# Mutating a nanobody against a SnoaL-like protein

The target is a SnoaL-like domain-containing protein from Paenisporosarcina: MKNQLTLIVAAKWQQYWNERNIDGLLKLTDEHVEVVDDKESNFGLQSLVKRIIRTGMTLKTLNSYVKEEKLVLKHRGIWKSDDGLVIKEAMIYSYIIMKNGKVAYLKQFECPEDAEAESGISIPIETKSTLSSYNT

The starting nanobody, numbered sequentially along its chain, is: QVQLQESGGGLVQSGGSLRLSCAASRNIRSFSLGGWYRQAPGNQRELVASIVSRGFTIYVDSVKGRFTISRDIAENTVYLQMNSLNPEDTAVYYCKGISGGVGTFLNYWGKGTQVTVSS

All structures and binding effects here come from computation, with nothing measured in an assay.

## Variant 1

S50D and F56I alter CDR2, where Ser50 grazes target Ile53 and Phe56 rests against target Leu26, Leu45, Gln46 and Val49. F105L replaces a CDR3 ring lying on target Arg20, Gly56 and Thr58. Predicted affinity is much lower, and no reliable pose emerges. Removing both rings may sacrifice too much nonpolar contact.

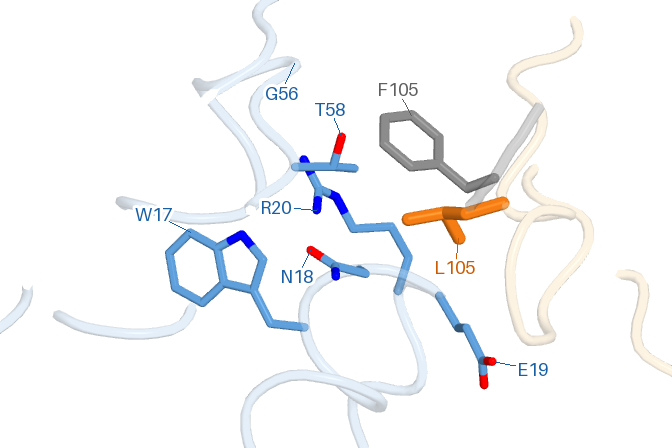
F105L near target Arg20 and Thr58, overlaid on the parent pose, with the old side chain gray, the new one orange and target residues blue. Each close-up shows one of several predicted models, with close polar atoms joined by dashes; only those that persist from model to model count as bonds in the text.

## Variant 2

L33F, S53T, I58A and F105M span all three CDRs. Leu33 contacts target Ile53, Ser53 hydrogen-bonds to target Asp23, Ile58 meets target Gln46 and Val49, and Phe105 covers target Arg20. The calculation strongly disfavors the set. Without a dependable pose, the cause cannot be located.

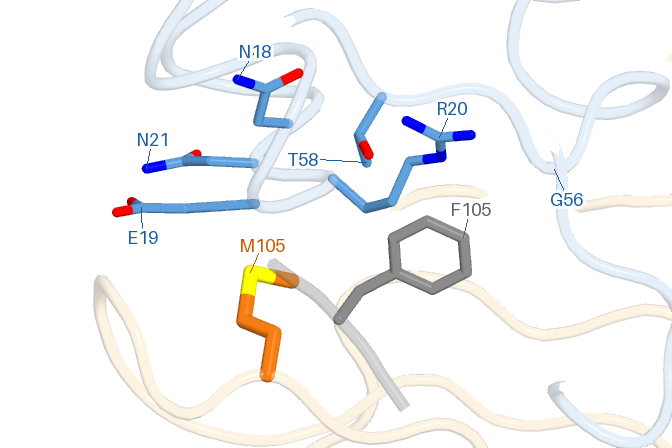
F105M beside target Arg20, Gly56 and Thr58, overlaid on the parent pose.

## Variant 3

S53R and I58V change the partners of target Asp23 and Val49, while G103L replaces a CDR3 glycine whose backbone hydrogen-bonds to target Glu19. Predicted affinity is far lower, with placement uncertain. Glycine permits unusual backbone angles, which this bond may require.

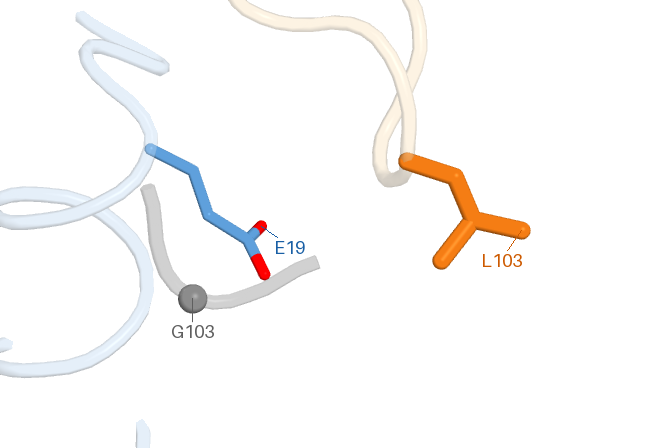
G103L beside target Glu19, overlaid on the parent pose.

## Variant 4

S53A removes the hydroxyl that bonds to target Asp23. G103W and F105W enlarge the residues facing target Glu19 and Arg20. This variant is heavily disfavored by the calculation and has no trustworthy pose. Two nearby tryptophans could crowd CDR3.

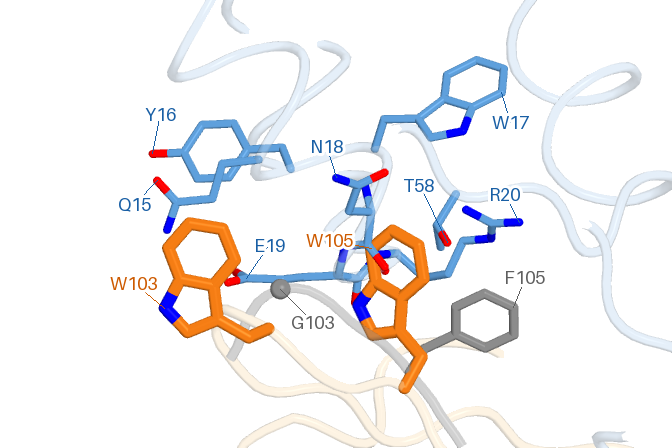
F105W and G103W near target Glu19 and Arg20, overlaid on the parent pose.

## Variant 5

S53T, T57V, I58T and G100L are combined. Ser53 bonds to target Asp23, Ile58 leans on target Gln46 and Val49, and Thr57 and Gly100 brush target Gln46 and Glu19, respectively. Predicted affinity is much lower, and the binding arrangement is unresolved. A smaller, polar residue at 58 may suit target Val49 poorly.

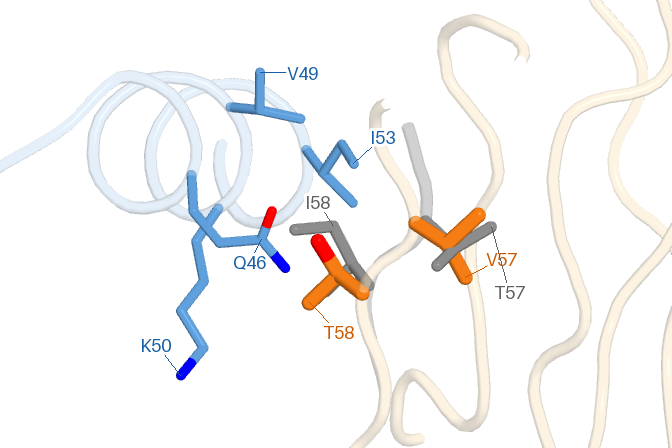
I58T and T57V near target Gln46 and Val49, overlaid on the parent pose.

## Variant 6

I58Y puts a ring where isoleucine meets target Gln46 and Val49, and F105T removes the ring against target Arg20. The calculation strongly disfavors the pair and cannot place the binder reliably. Excess bulk at 58 or lost surface at 105 could be responsible.

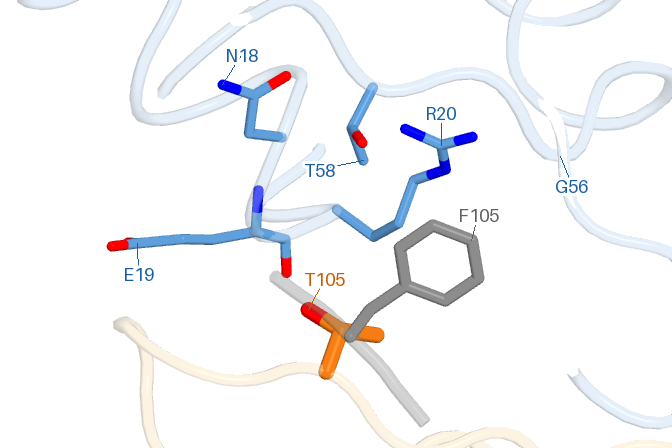
F105T near target Arg20 and Thr58, overlaid on the parent pose.

## Variant 7

G101L replaces a CDR3 glycine skimming target Glu19. F105Y adds a hydroxyl to the ring on target Arg20, Gly56 and Thr58. Predicted affinity is higher, and this becomes the parent sequence.

Leu101 remains peripheral, while Tyr105 keeps target Arg20 and Thr58. Binder Ile58 gains contact with target Ile53, and binder Asn107 hydrogen-bonds to the backbone of target Asp82. Tyrosine preserves a flat face suited to arginine, but either mutation could account for the gain.

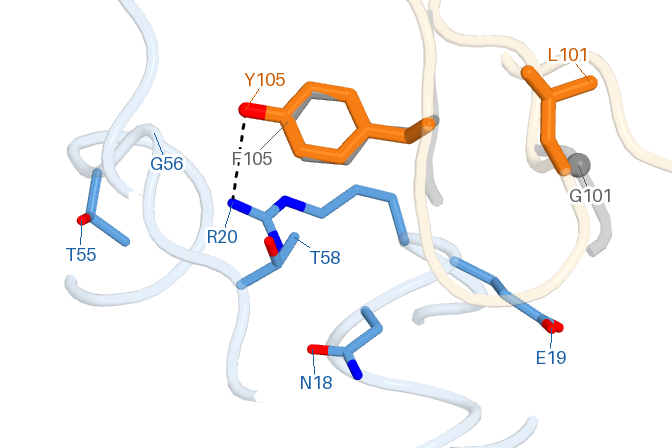
F105Y and G101L with target Glu19, Arg20 and Thr58.

## Variant 8

F56Y adds a hydroxyl to the ring against target Leu26, Leu45 and Gln46. T104F enlarges a CDR3 residue lightly touching target Asn18, Glu19, Thr58 and Lys80. Predicted affinity is far lower, with no convincing pose. The leucines may accommodate a hydroxyl poorly, or position 104 may lack room.

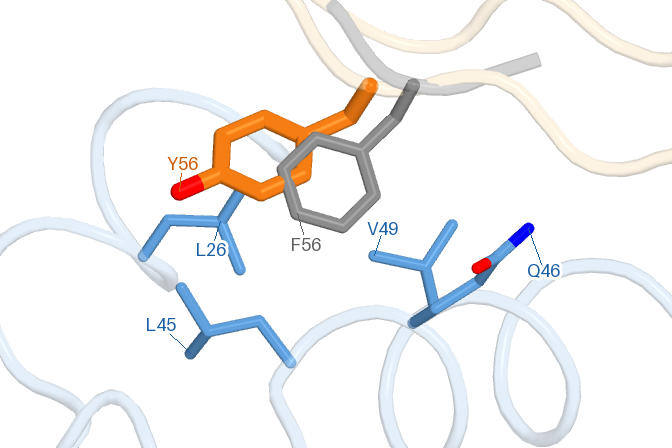
F56Y among target Leu26, Leu45, Gln46 and Val49.

## Variant 9

F56V, I58V and T104G all shrink side chains. Phe56 contacts target Leu26, Leu45 and Gln46, Ile58 contacts target Lys50 and Ile53, and Thr104 grazes the region around target Glu19. The calculation disfavors the variant.

Val56 reaches target Gln46 and Val49 but neither leucine, while Val58 keeps its position's contacts and adds target Val49. Gly104 stays marginal, and binder Gly103 loses its bond to target Glu19. That loss and the short reach of Val56 are plausible causes.

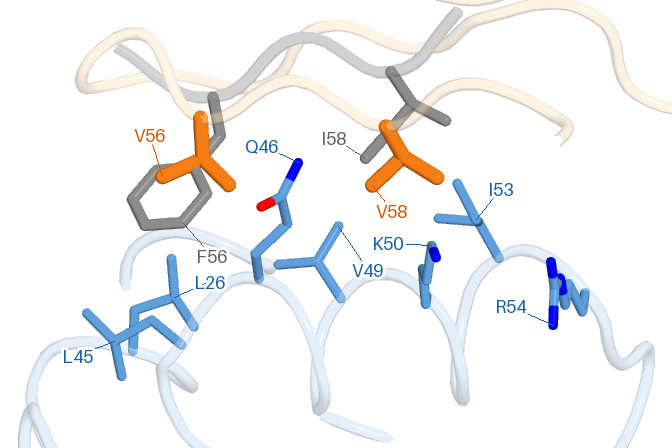
I58V and F56V along target Gln46, Val49, Lys50 and Ile53.

## Variant 10

S50G and L101R change residues with only slight contact to target Ile53 and Glu19, respectively. F56W enlarges the ring against target Leu26, Leu45 and Gln46. Predicted affinity is lower.

Trp56 keeps those partners, Gly50 has no persistent contact, and Arg101 only brushes target Glu19 despite their opposite charges. Binder Asn107 loses its bond to target Asp82. The larger ring finds no new partners to offset the losses.

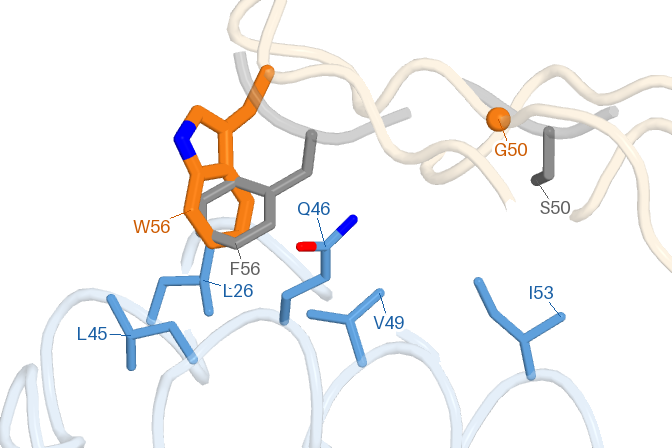
F56W and S50G with target Leu26, Leu45, Gln46 and Ile53.

## Variant 11

G103T replaces the glycine bonded to target Glu19, and Y105Q replaces the ring on target Arg20 and Thr58. The pair is strongly disfavored by the calculation, and its pose is unreliable. Branching may strain the loop at 103, while glutamine lacks an aromatic face for the arginine.

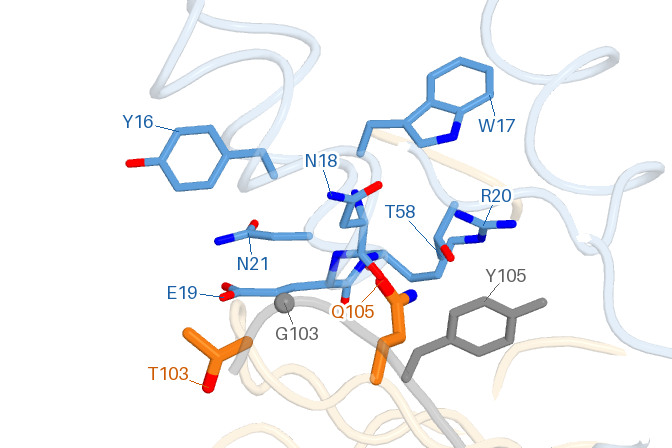
Y105Q and G103T near target Glu19, Arg20 and Thr58, overlaid on the parent pose.

## Variant 12

S53G removes the side chain bonded to target Asp23. T57S trims a residue whose backbone now hydrogen-bonds to target Gln46. Predicted affinity is essentially unchanged, and the parent sequence stays.

Both bonds give way to light contact, and binder Ile58 leaves target Ile53. The Ser53 bond therefore appears dispensable, although the contacts do not explain why these losses cost so little.

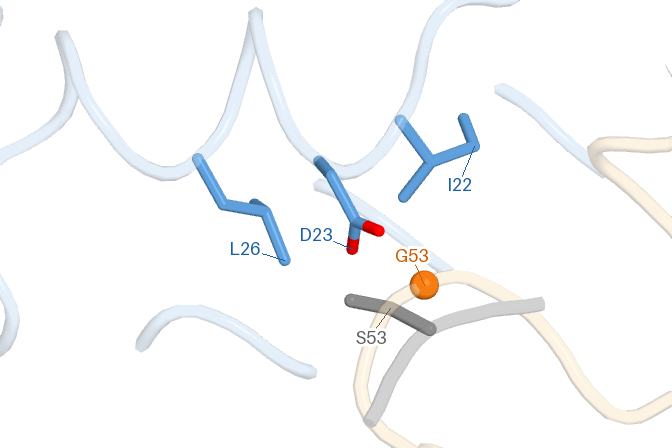
S53G beside target Ile22, Asp23 and Leu26.

## Variant 13

F56W enlarges the ring on target Leu26, Leu45 and Gln46, while G100E places an acid where glycine skims target Glu19. Predicted affinity is much lower, and no credible pose results. Since Trp56 permits a pose in variant 10, repulsion between binder Glu100 and target Glu19 is a reasonable suspect.

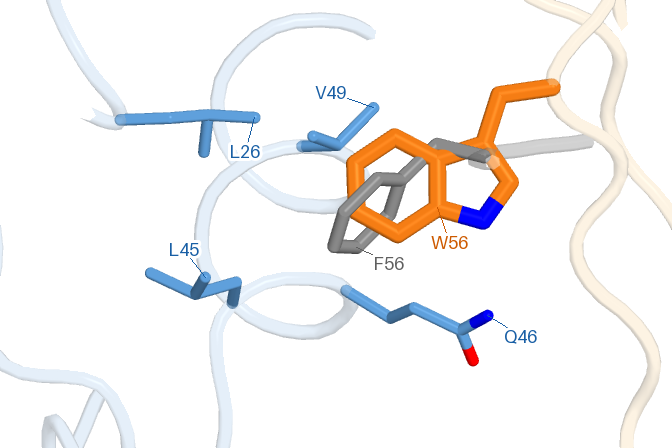
F56W with target Leu26, Leu45, Gln46 and Val49.

## Variant 14

F56E replaces the ring beside target Leu26 and Leu45, and V102G removes a CDR3 side chain grazing target Glu19. The calculation heavily disfavors this variant, leaving its placement uncertain. Burying a carboxylate against leucines is probably costly.

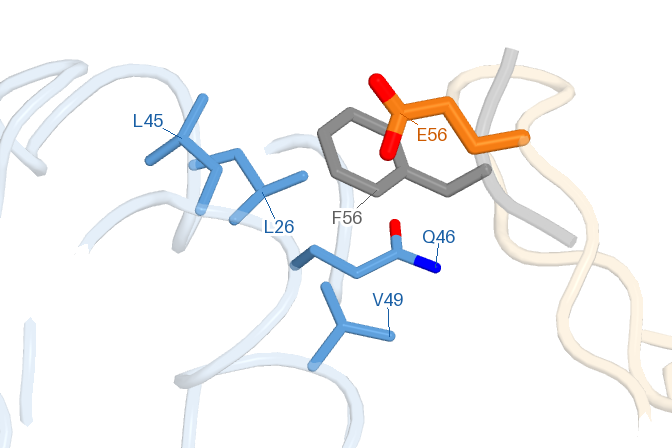
F56E near target Leu26, Leu45 and Val49, overlaid on the parent pose.

## Variant 15

S53Q and F56Y alter the partners of target Asp23 and the target leucines. G100K and L101M change residues at the edge of target Glu19. Predicted affinity is far lower, without a dependable pose. Crowding at 53 or 100 is possible, but the mutations cannot be separated.

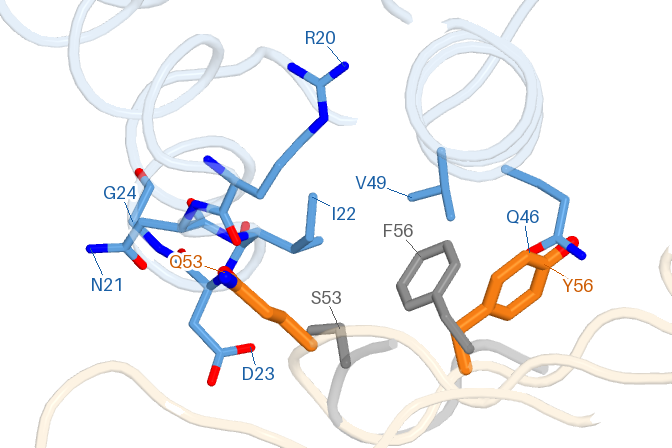
F56Y and S53Q near target Ile22, Asp23 and Gln46, overlaid on the parent pose.

## Variant 16

R54S shortens a CDR2 arginine that brushes target Asp23 and Lys27. G100S adds a small polar side chain where glycine skims target Glu19. The calculation favors the pair, which forms the new parent sequence.

Ser54 hydrogen-bonds to target Asp23 through both backbone and side chain, and Ser100 bonds to the backbone of target Glu19. Framework Leu47 gains target Ile53 as binder Ile58 releases it, while binder Tyr105 and Asn107 lose target Thr58 and Asp82, respectively. The close hydrogen bonds that serine allows probably outweigh these losses.

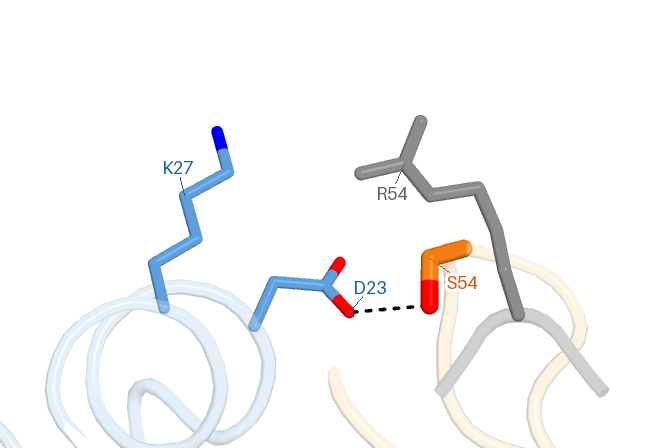
R54S with target Asp23 and Lys27.

## Variant 17

F56L replaces the ring on target Leu26, Leu45 and Gln46, and T104G trims a residue grazing target Asn18 and Glu19. T57L and S99I change positions currently without lasting target contact. Predicted affinity is higher, and all four mutations enter the parent sequence.

Leu56 retains target Leu45 and Gln46, Leu57 brushes Gln46, Ile99 stays clear of the target, and Gly104 remains marginal. Binder Ser32 gains a bond to the backbone of target Ile22, framework Tyr37 meets target Ile53, and binder Tyr105 meets target Glu19. The binder may sit better overall, though no single mutation can be credited.

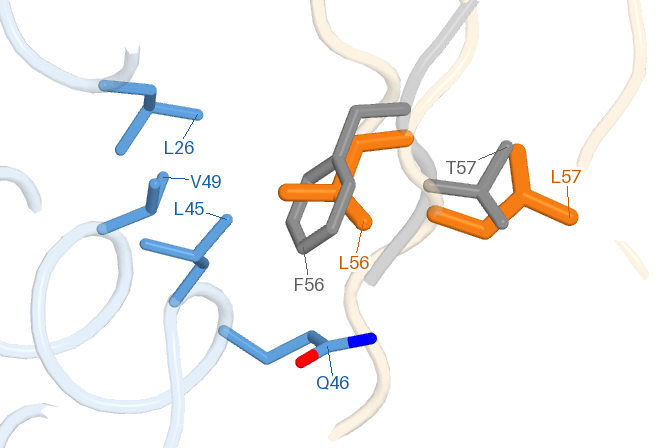
F56L and T57L near target Leu26, Leu45 and Gln46.

## Variant 18

In CDR1, L33V shortens a side chain against target Ile22 and Ile53, and G34I enlarges a position with no stable target contact. V102R changes a residue skimming target Glu19. The variant is favored by the calculation and replaces the parent sequence.

Val33 only grazes target Ile53, Ile34 stays off the target, and Arg102 touches target Glu19 lightly. Framework Tyr37 exchanges its packing against target Ile53 for a hydrogen bond to that residue's backbone, and framework Leu47 gains target Arg54. Binder Ser53 loses its bond to target Asp23. The benefit is probably indirect, perhaps from a repositioned framework.

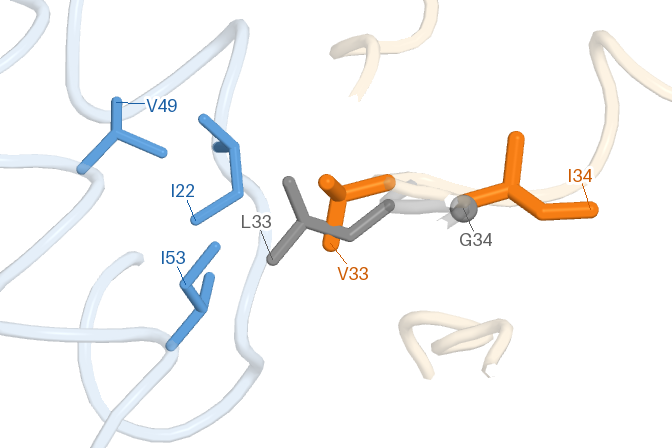
L33V and G34I with target Ile22, Val49 and Ile53.

## The resulting design

Variant 18, which also carries the mutations of variants 7, 16 and 17, is the best design. Its predicted affinity is far higher than that of the starting nanobody, and its interface is modelled with confidence.

Its sequence is: QVQLQESGGGLVQSGGSLRLSCAASRNIRSFSVIGWYRQAPGNQRELVASIVSSGLLIYVDSVKGRFTISRDIAENTVYLQMNSLNPEDTAVYYCKGIISLRGGYLNYWGKGTQVTVSS

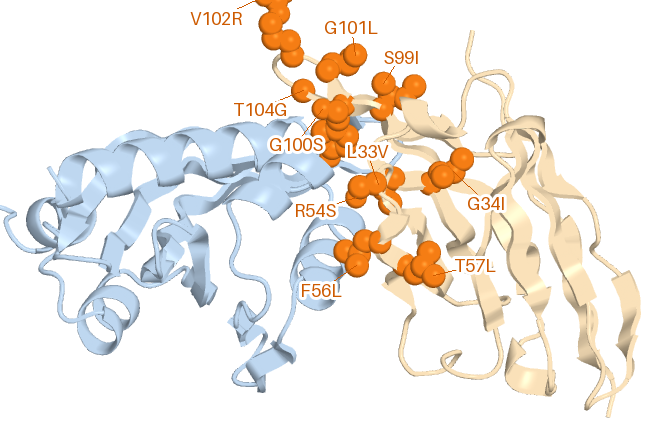
The final complex, with the target pale blue, the binder pale orange and side chains that differ from the start as orange spheres.

## What the predictions favor

Around target Glu19, Arg20 and Asp23, the predictions favor small hydrogen-bonding residues beside an aromatic ring. Binder Ser32 and Ser100 bond to the target backbone, Ser54 to Asp23, and the Gly103 backbone to Glu19. Binder Tyr105 both covers and hydrogen-bonds to Arg20, with Ile98 alongside.

The target helix bearing Leu45, Val49 and Ile53 suits moderately sized nonpolar side chains, supplied by binder Leu47, Val52, Leu56 and Ile58. Binder Tyr37 and Tyr59 add hydrogen bonds along this helix, and Trp109 rests against target Asp82. Binder Lys64 lies near target Lys50, a possible repulsion that remains untested.

The calculation disfavors every variant that replaces binder Gly103 or Ile58, puts anything but phenylalanine or tyrosine at 105, or places a large residue at 100. It also disfavors those with anything but serine or glycine at 53, or anything but phenylalanine or leucine at 56. These are choices to avoid provisionally, since each is tested only alongside other mutations.